Side-chain preferences of a minibinder against inositol-1-monophosphatase

The target is an inositol-1-monophosphatase from Bacteroidota, or possibly one domain of it. The site spans a largely hydrophobic strand surface and its adjoining helices and loops, with charged residues along one side.

Target sequence: MLVEALLKALPNSTIIGEESASENRELTEYTWIIDPLDGTTNYLHGLPVFSISVALLHNGEPVLGIVDCPVLKERFTAVKGEGAFLNGNRIRVSDNGELKDSLLATGFPYHNFAEMQAYIDVLTHFIQNTRGLRRMGSAAIDLAYTACGRFDAFFELNLSPWDIAAGILLVTEAGGRVSTFNGKESVVFENQILASSTQLYPNMTKVLQSSFK

Starting binder, 68 residues: LEGMSLEELLEIAKNGSEDEVEEIYEFLVDRYDEMKENYSDEELEEIIYLIYIVTIFYAAIVVRKLNQ

The two are predicted to dock like this:
Amino acid sequence: MLVEALLKALPNSTIIGEESASENRELTEYTWIIDPLDGTTNYLHGLPVFSISVALLHNGEPVLGIVDCPVLKERFTAVKGEGAFLNGNRIRVSDNGELKDSLLATGFPYHNFAEMQAYIDVLTHFIQNTRGLRRMGSAAIDLAYTACGRFDAFFELNLSPWDIAAGILLVTEAGGRVSTFNGKESVVFENQILASSTQLYPNMTKVLQSSFK
Amino acid sequence: LEGMSLEELLEIAKNGSEDEVEEIYEFLVDRYDEMKENYSDEELEEIIYLIYIVTIFYAAIVVRKLNQ
Repeated sequence: MLVEALLKALPNSTIIGEESASENRELTEYTWIIDPLDGTTNYLHGLPVFSISVALLHNGEPVLGIVDCPVLKERFTAVKGEGAFLNGNRIRVSDNGELKDSLLATGFPYHNFAEMQAYIDVLTHFIQNTRGLRRMGSAAIDLAYTACGRFDAFFELNLSPWDIAAGILLVTEAGGRVSTFNGKESVVFENQILASSTQLYPNMTKVLQSSFK
Repeated sequence: LEGMSLEELLEIAKNGSEDEVEEIYEFLVDRYDEMKENYSDEELEEIIYLIYIVTIFYAAIVVRKLNQ
């Protein structure tokens, strides 16, 4: 049913999702990236912070993105070149450029020691120099909230494409910036993501680059 | 829509217009909100899955418009 509907829309497309990740599918010109439930641990523990994520890539870059939060009744949508929307209302990233006034989102890494120490150093800096951090448990929601200005920025390590592909487009279509910590803008398949308001972006990269190479 | 089974709703959404898909989406979201106070985890899981399916149908419609 689902595969049939997507293939009707784009017959030569491929589908990558958390359920199919082990199938080693290659990217094609049009690739759907889907996650039926981002924030699974939150859902299983009765927390409302979970979402449905759907993205379409064209030549590896997002051109359609949907993040839907059913408990909060919030659907975030973007089509490349048409802007970003929450329940049909246009949204934009925050216009805040000051770390001291910012609210950040992040998630915890669980890889090698060097990466963990760099993360802790960055976290320490942000704890001391911002309005705080939120570790909500859904990268898709973190990106959607950055797109609508509830968060001023989001950063995380080692996420899968289905966690971030839709959210990347939401942020960029809302006038924000998305990159790796060193400024690479094609992020879907990278091990690092920074999303922020355009005005805050230089301050975010400065802090991240001081600890990550 | 209130008298329809979930299977009937999905069949309409599968081949429906954008308006029909969005009407079904809004119905499911409102039903989820009503259900979460009174229903089992299994029933709520089913509604979430249906919202996911209908979101996919919406995405497919959007793409067809772009390829027109």

The binder lays its third helix across target Leu2, Leu6, Trp32, Ile52 and Val54, while its second helix meets target Asp68, Lys73 and Arg75. All structures and effects on binding described here are computed predictions, not laboratory measurements. Each mutant is compared with its parent, the best design up to that point.

1. Y25Q/V29L/R64K is far inferior to the parent by the score. Binder Gln25 hydrogen-bonds to target Asp68 and Arg75, but the salt bridge from binder Glu22 to Arg75 disappears. Binder Leu29 touches target Pro70 where valine touched Lys73, and binder Lys64 stays against target Ala9. Disturbance of the charged patch may be responsible, though no mutation is isolated.

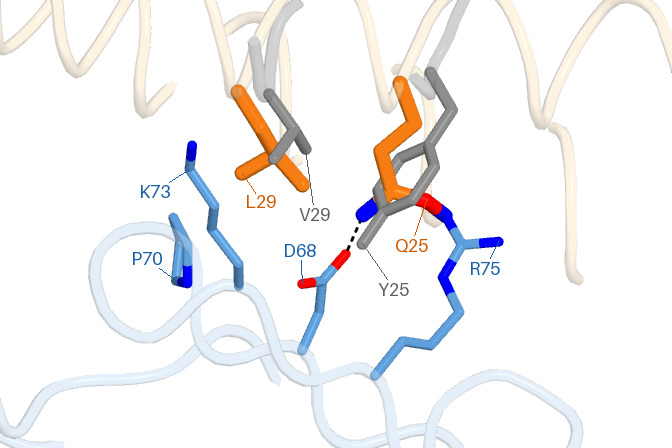
Y25Q and V29L beside target Asp68, Pro70, Lys73 and Arg75, with old side chains gray, new ones orange and target residues blue. These views use one predicted model apiece and draw its polar contacts as dashes; only those that persist from model to model count as bonds in the text.

2. The score places Y49I/I51M/V63Y as inferior to the parent. Binder Met51 keeps target Pro70 but loses Ile52, and binder position 49 gives up a marginal contact with target Leu2. Binder Tyr63 hydrogen-bonds to target Tyr30 while leaving Ala9 and Trp32. The new polar contact may not repay the lost hydrophobic packing.

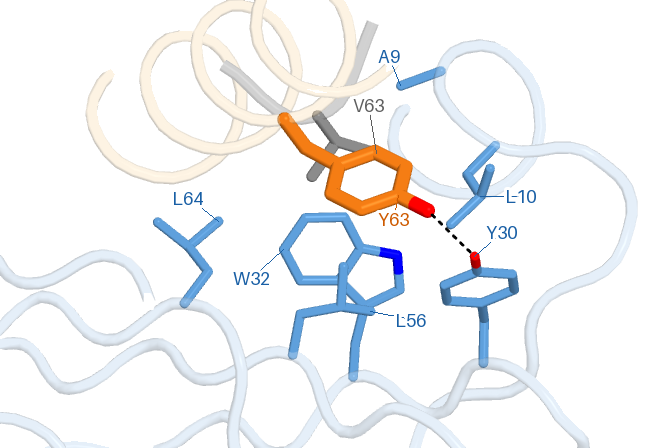
V63Y among target Ala9, Leu10, Tyr30, Trp32 and Leu56.

3. Y25E/T55R/V62L proves far inferior. No reliable complex is predicted, so an explanation must rest on the parent. There, binder Tyr25 hydrogen-bonds to target Asp68, which a glutamate could repel, and binder Thr55 lies against target Ile52, where arginine may be too long.

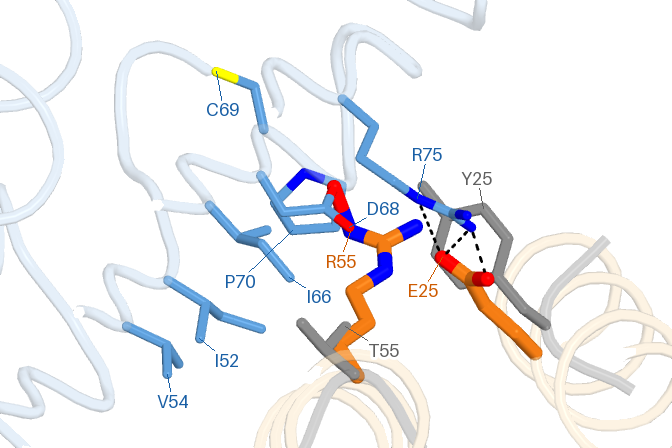
T55R and Y25E with target Ile52, Asp68 and Arg75.

4. With Y32L/Y52W/V62D, the mutant is inferior by the score. The larger binder Trp52 reaches target Val3, Leu7 and Val54, but the binder shifts and its Glu22 and Tyr25 lose their bonds to target Arg75 and Asp68. Binder Leu32 lacks the tyrosine's contact with target Val71, and binder Asp62 approaches the like-charged target Glu82. Bulk, lost packing and repulsion could all contribute.

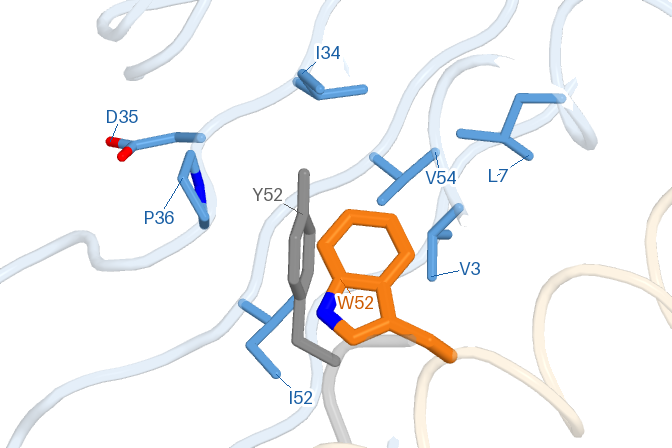
Y52W near target Val3, Leu7, Pro36, Ile52 and Val54.

5. D30Y/E45M/A60N is about equal to the parent and is not retained. Binder position 30 loses its salt bridge to target Lys73. Binder Met45 adds packing against target Leu37 and a backbone hydrogen bond to Tyr43, while binder Asn60, like the alanine, only grazes the target. Gains and losses plausibly cancel.

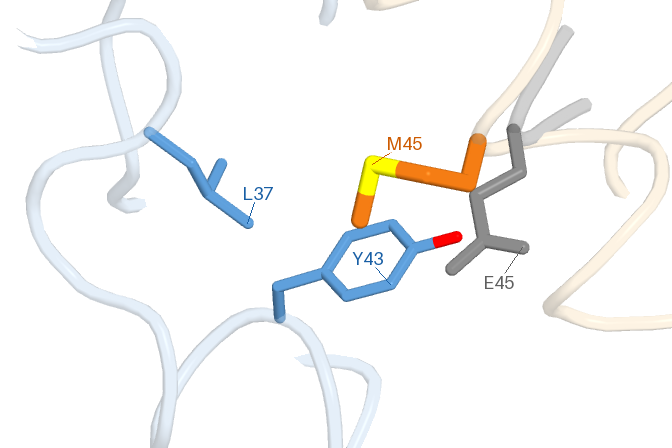
E45M beside target Leu37 and Tyr43.

6. By the score, D33E/Y52R is inferior. Binder Glu33 still touches target Lys73 but no longer forms a salt bridge. Binder Arg52 hydrogen-bonds to the backbone of target Pro36 and loses Leu2. A charge among these nonpolar residues is probably costly, although its effect cannot be separated from that of the missing bridge.

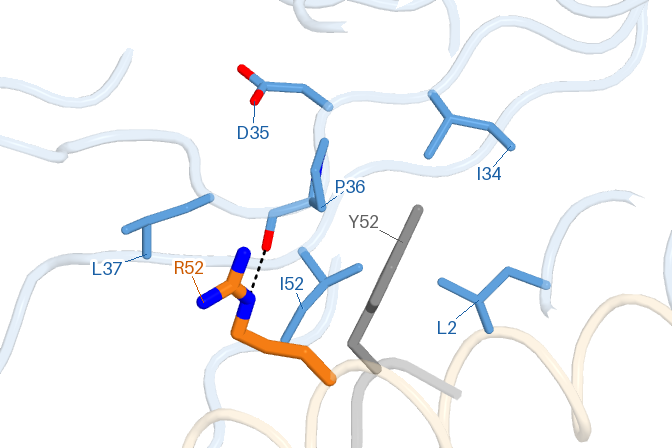
Y52R with target Leu2, Pro36 and Ile52.

7. Y52F/A60Q comes out roughly level, and the parent stands. Binder Phe52 keeps target Pro36 and Ile52 and exchanges Leu2 for Leu6, Ile34 and Val54, suggesting that the tyrosine hydroxyl is dispensable. Binder Gln60 hydrogen-bonds to the backbone of target Ala9, a residue that binder Val63 and Arg64 cease to pack against.

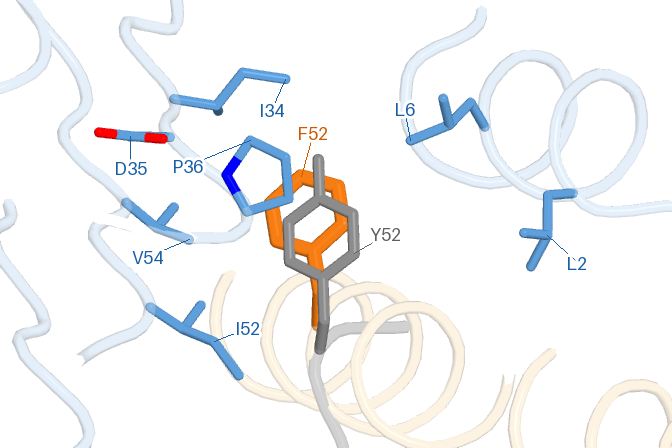
Y52F among target Leu2, Leu6, Ile34, Pro36, Ile52 and Val54.

8. A59Y/R64Y is greatly inferior by the score. The mutant cannot be placed on the target with confidence. In the parent, binder Ala59 faces target Trp32 in the midst of the interface, where a tyrosine probably lacks room. An effect of binder Tyr64, which replaces a side chain resting on target Ala9, cannot be excluded.

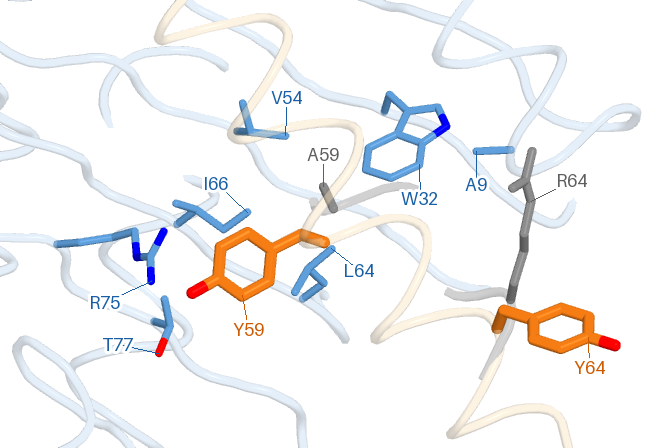
A59Y and R64Y with target Ala9, Trp32 and Val54.

9. The pair Y25Q/I53M gives an inferior mutant. Binder Gln25 preserves the hydrogen bond to target Asp68 but not the tyrosine's packing against Asp68 and Arg75. Binder Met53 keeps target Leu2 and adds Met1. Both mutants carrying Y25Q fare poorly, which hints that a hydrogen bond does not replace the ring.

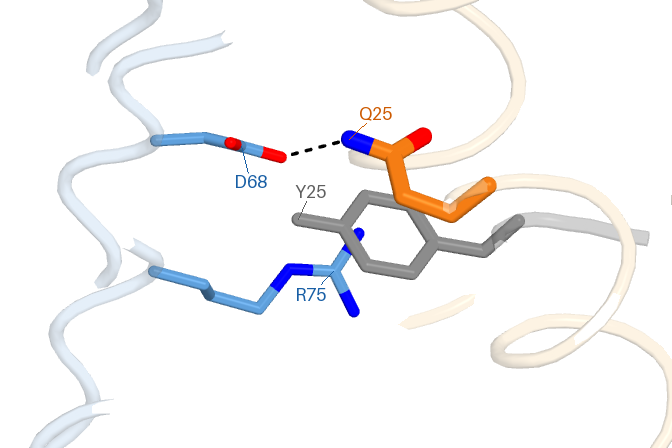
Y25Q beside target Asp68 and Arg75.

10. V63F/R64H leaves the score essentially unchanged and is not kept. Binder Phe63 holds target Leu10 and Leu56 and trades Ala9 and Trp32 for Tyr30, while binder His64 only brushes target Ala9. A ring thus seems acceptable at position 63, so the deficit of mutant 2 may stem from its hydroxyl or its other mutations.

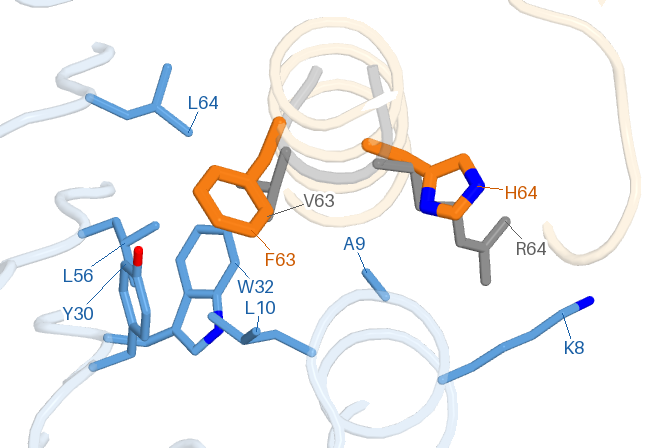
V63F and R64H near target Ala9, Leu10, Tyr30, Trp32 and Leu56.

11. Against the parent, F27K/V63E is far inferior. Binder Glu63 leaves the hydrophobic cluster of target Ala9, Leu10, Trp32 and Leu56 for Pro11. The binder moves, breaking the bonds of its Glu22 and Tyr25 to the charged patch. Binder position 27 has no lasting target contact in either form, so the charge at 63 is the likelier cause.

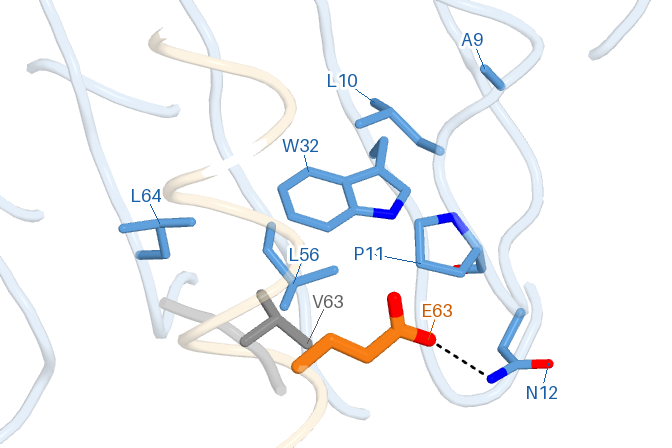
V63E with target Ala9, Leu10, Pro11, Trp32 and Leu56.

12. Y25H/Y39L is superior by the score and becomes the parent. Binder His25 keeps the hydrogen bond to target Asp68 and the packing against Arg75, as a compact polar ring can. Binder Thr55 gains a hydrogen bond to target Asp68, but it also does so in the inferior mutants 1 and 9. Binder position 39, in a loop, makes no persistent contact before or after. The contacts therefore do not fully explain the gain.

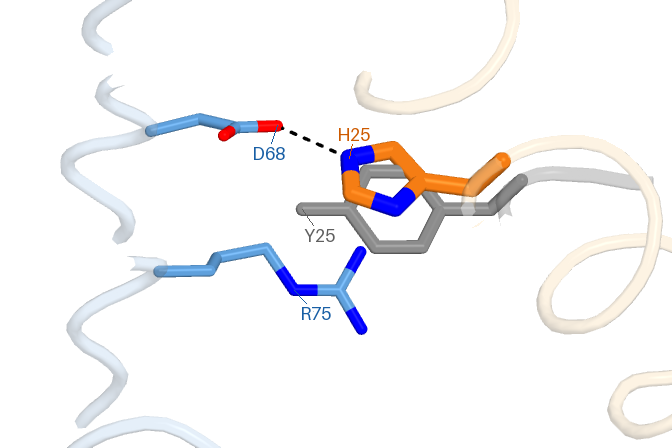
Y25H beside target Asp68 and Arg75.

13. Y52H/T55L/L66V is far inferior to the new parent. Binder Leu55 sets a nonpolar side chain against target Asp68, where threonine supplied a hydrogen bond. The more polar binder His52 exchanges target Leu2 for Ile34, and the shorter binder Val66 scarcely reaches target Val79. Each change could weaken the predicted binding.

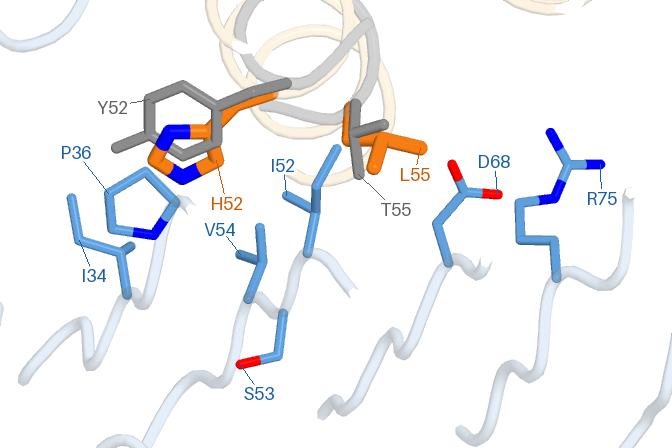
Y52H and T55L among target Ile34, Pro36, Ile52 and Asp68.

14. The score rates I48Y/I56V/N67M superior, and all three mutations are carried forward. Binder Tyr48 retains the isoleucine's contacts with target Phe50 and Pro70, adds Pro36, Leu37 and Ile52, and hydrogen-bonds to the Pro36 backbone. Binder Met67 settles against target Leu10 and Tyr30, where asparagine made only glancing contact. Binder Val56 keeps target Leu2 and Leu6 but loses Val54, and binder His25 gains a hydrogen bond to target Arg75. Broader packing toward both ends of the third helix probably explains the gain, though the credit cannot be divided.

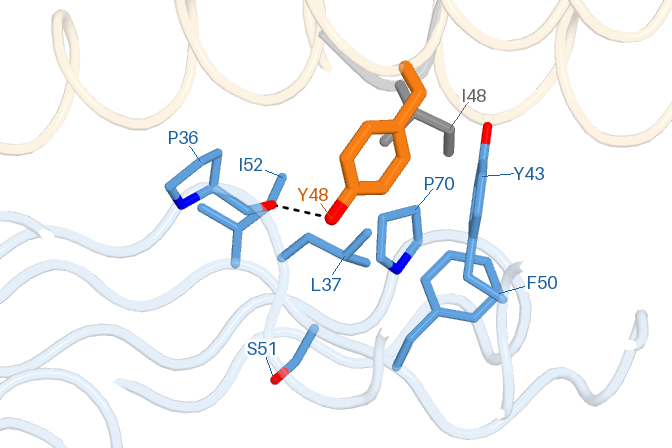
I48Y among target Pro36, Leu37, Phe50, Ile52 and Pro70.

15. M4K/K65R is comparable to the parent and is not adopted. Neither binder position engages the target steadily, before or after mutation, which is consistent with a neutral result.

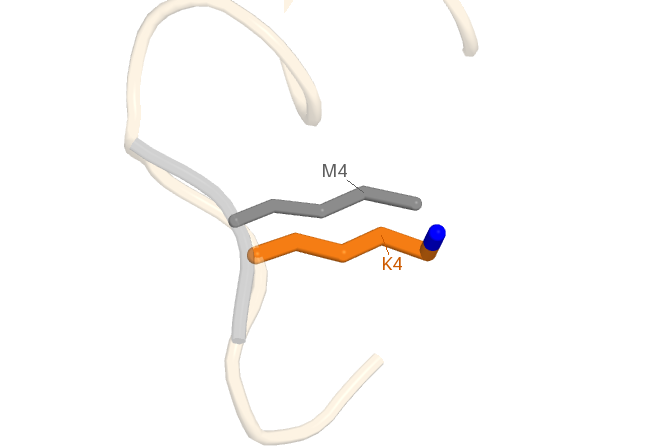
M4K, with no target residue near enough to be drawn.

16. V56I/A59K yields a far inferior mutant. No dependable binding mode emerges. Isoleucine at binder position 56 is accommodated in earlier parents, so suspicion falls on binder Lys59, a long, charged replacement for an alanine that fits against target Trp32 and Val54. This agrees with the crowding inferred for mutant 8.

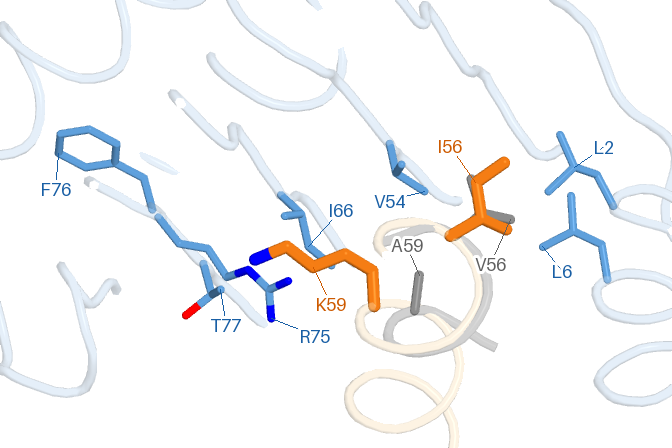
A59K and V56I, overlaid on the parent's pose, with target Leu2, Leu6, Val54 and Ile66.

17. N38D/T55D scores about the same as the parent, which is kept. Binder Asp55 loses the threonine's hydrogen bond to target Asp68 and sits near that like charge, but it forms a salt bridge with target Arg75, which loses its hydrogen bond to binder His25. These effects may offset one another. Binder position 38, in a loop, has no stable target contact.

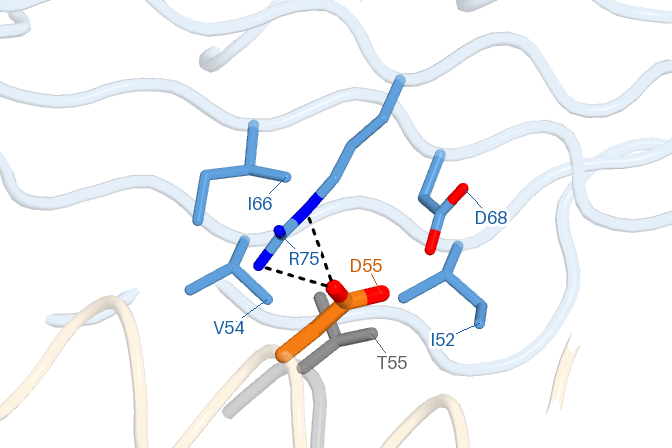
T55D with target Ile52, Asp68 and Arg75.

18. T55D/A60I is far inferior by the score. The prediction finds no trustworthy pose. Since T55D is tolerated in mutant 17, A60I is implicated, alone or in combination. Binder Ala60 lightly touches target Ala5, Leu6, Ala9 and Trp32. Asparagine and glutamine are accepted there in an earlier parent, so the difficulty may be isoleucine's branching near the backbone more than its size.

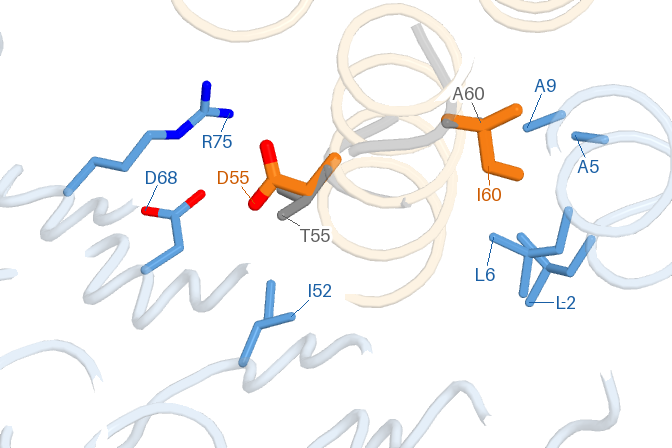
A60I and T55D with target Ala5, Leu6, Ala9, Asp68 and Arg75.

The best design is mutant 14, which carries Y25H/Y39L/I48Y/I56V/N67M relative to the start. It is far superior to the starting design by the score, and its interface is predicted with confidence.

Final sequence: LEGMSLEELLEIAKNGSEDEVEEIHEFLVDRYDEMKENLSDEELEEIYYLIYIVTVFYAAIVVRKLMQ

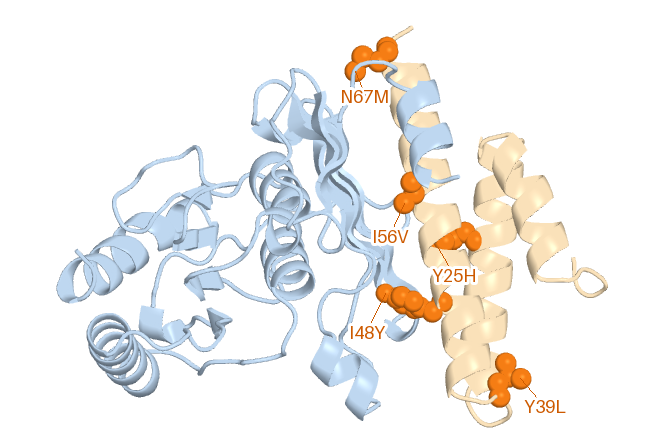
The final complex, with the target pale blue, the binder pale orange and side chains that differ from the start as orange spheres.

The predictions favor a binder whose third helix presents a long hydrophobic face, although preferences at single positions remain inferences from combined mutations. Binder position 48 suits a tyrosine that packs broadly and bonds to the backbone of target Pro36. Position 52 suits tyrosine or phenylalanine, and position 63 valine or phenylalanine. Binder Ile51, Val56, Leu66 and Met67 extend this nonpolar surface, and position 59, facing target Trp32 and Val54, is best left as alanine.

At target Asp68 and Arg75, the predictions favor a hydrogen-bonding ring at binder position 25, histidine in the best design, and a small polar residue such as threonine at 55. Acidic side chains at binder positions 22, 30 and 33 pair with target Arg75 and Lys73. The predictions disfavor designs with bulk at binder position 59, charge at 52 or 63, tryptophan or histidine at 52, glutamine or glutamate at 25, leucine or arginine at 55, and isoleucine at 60, at least alongside aspartate at 55.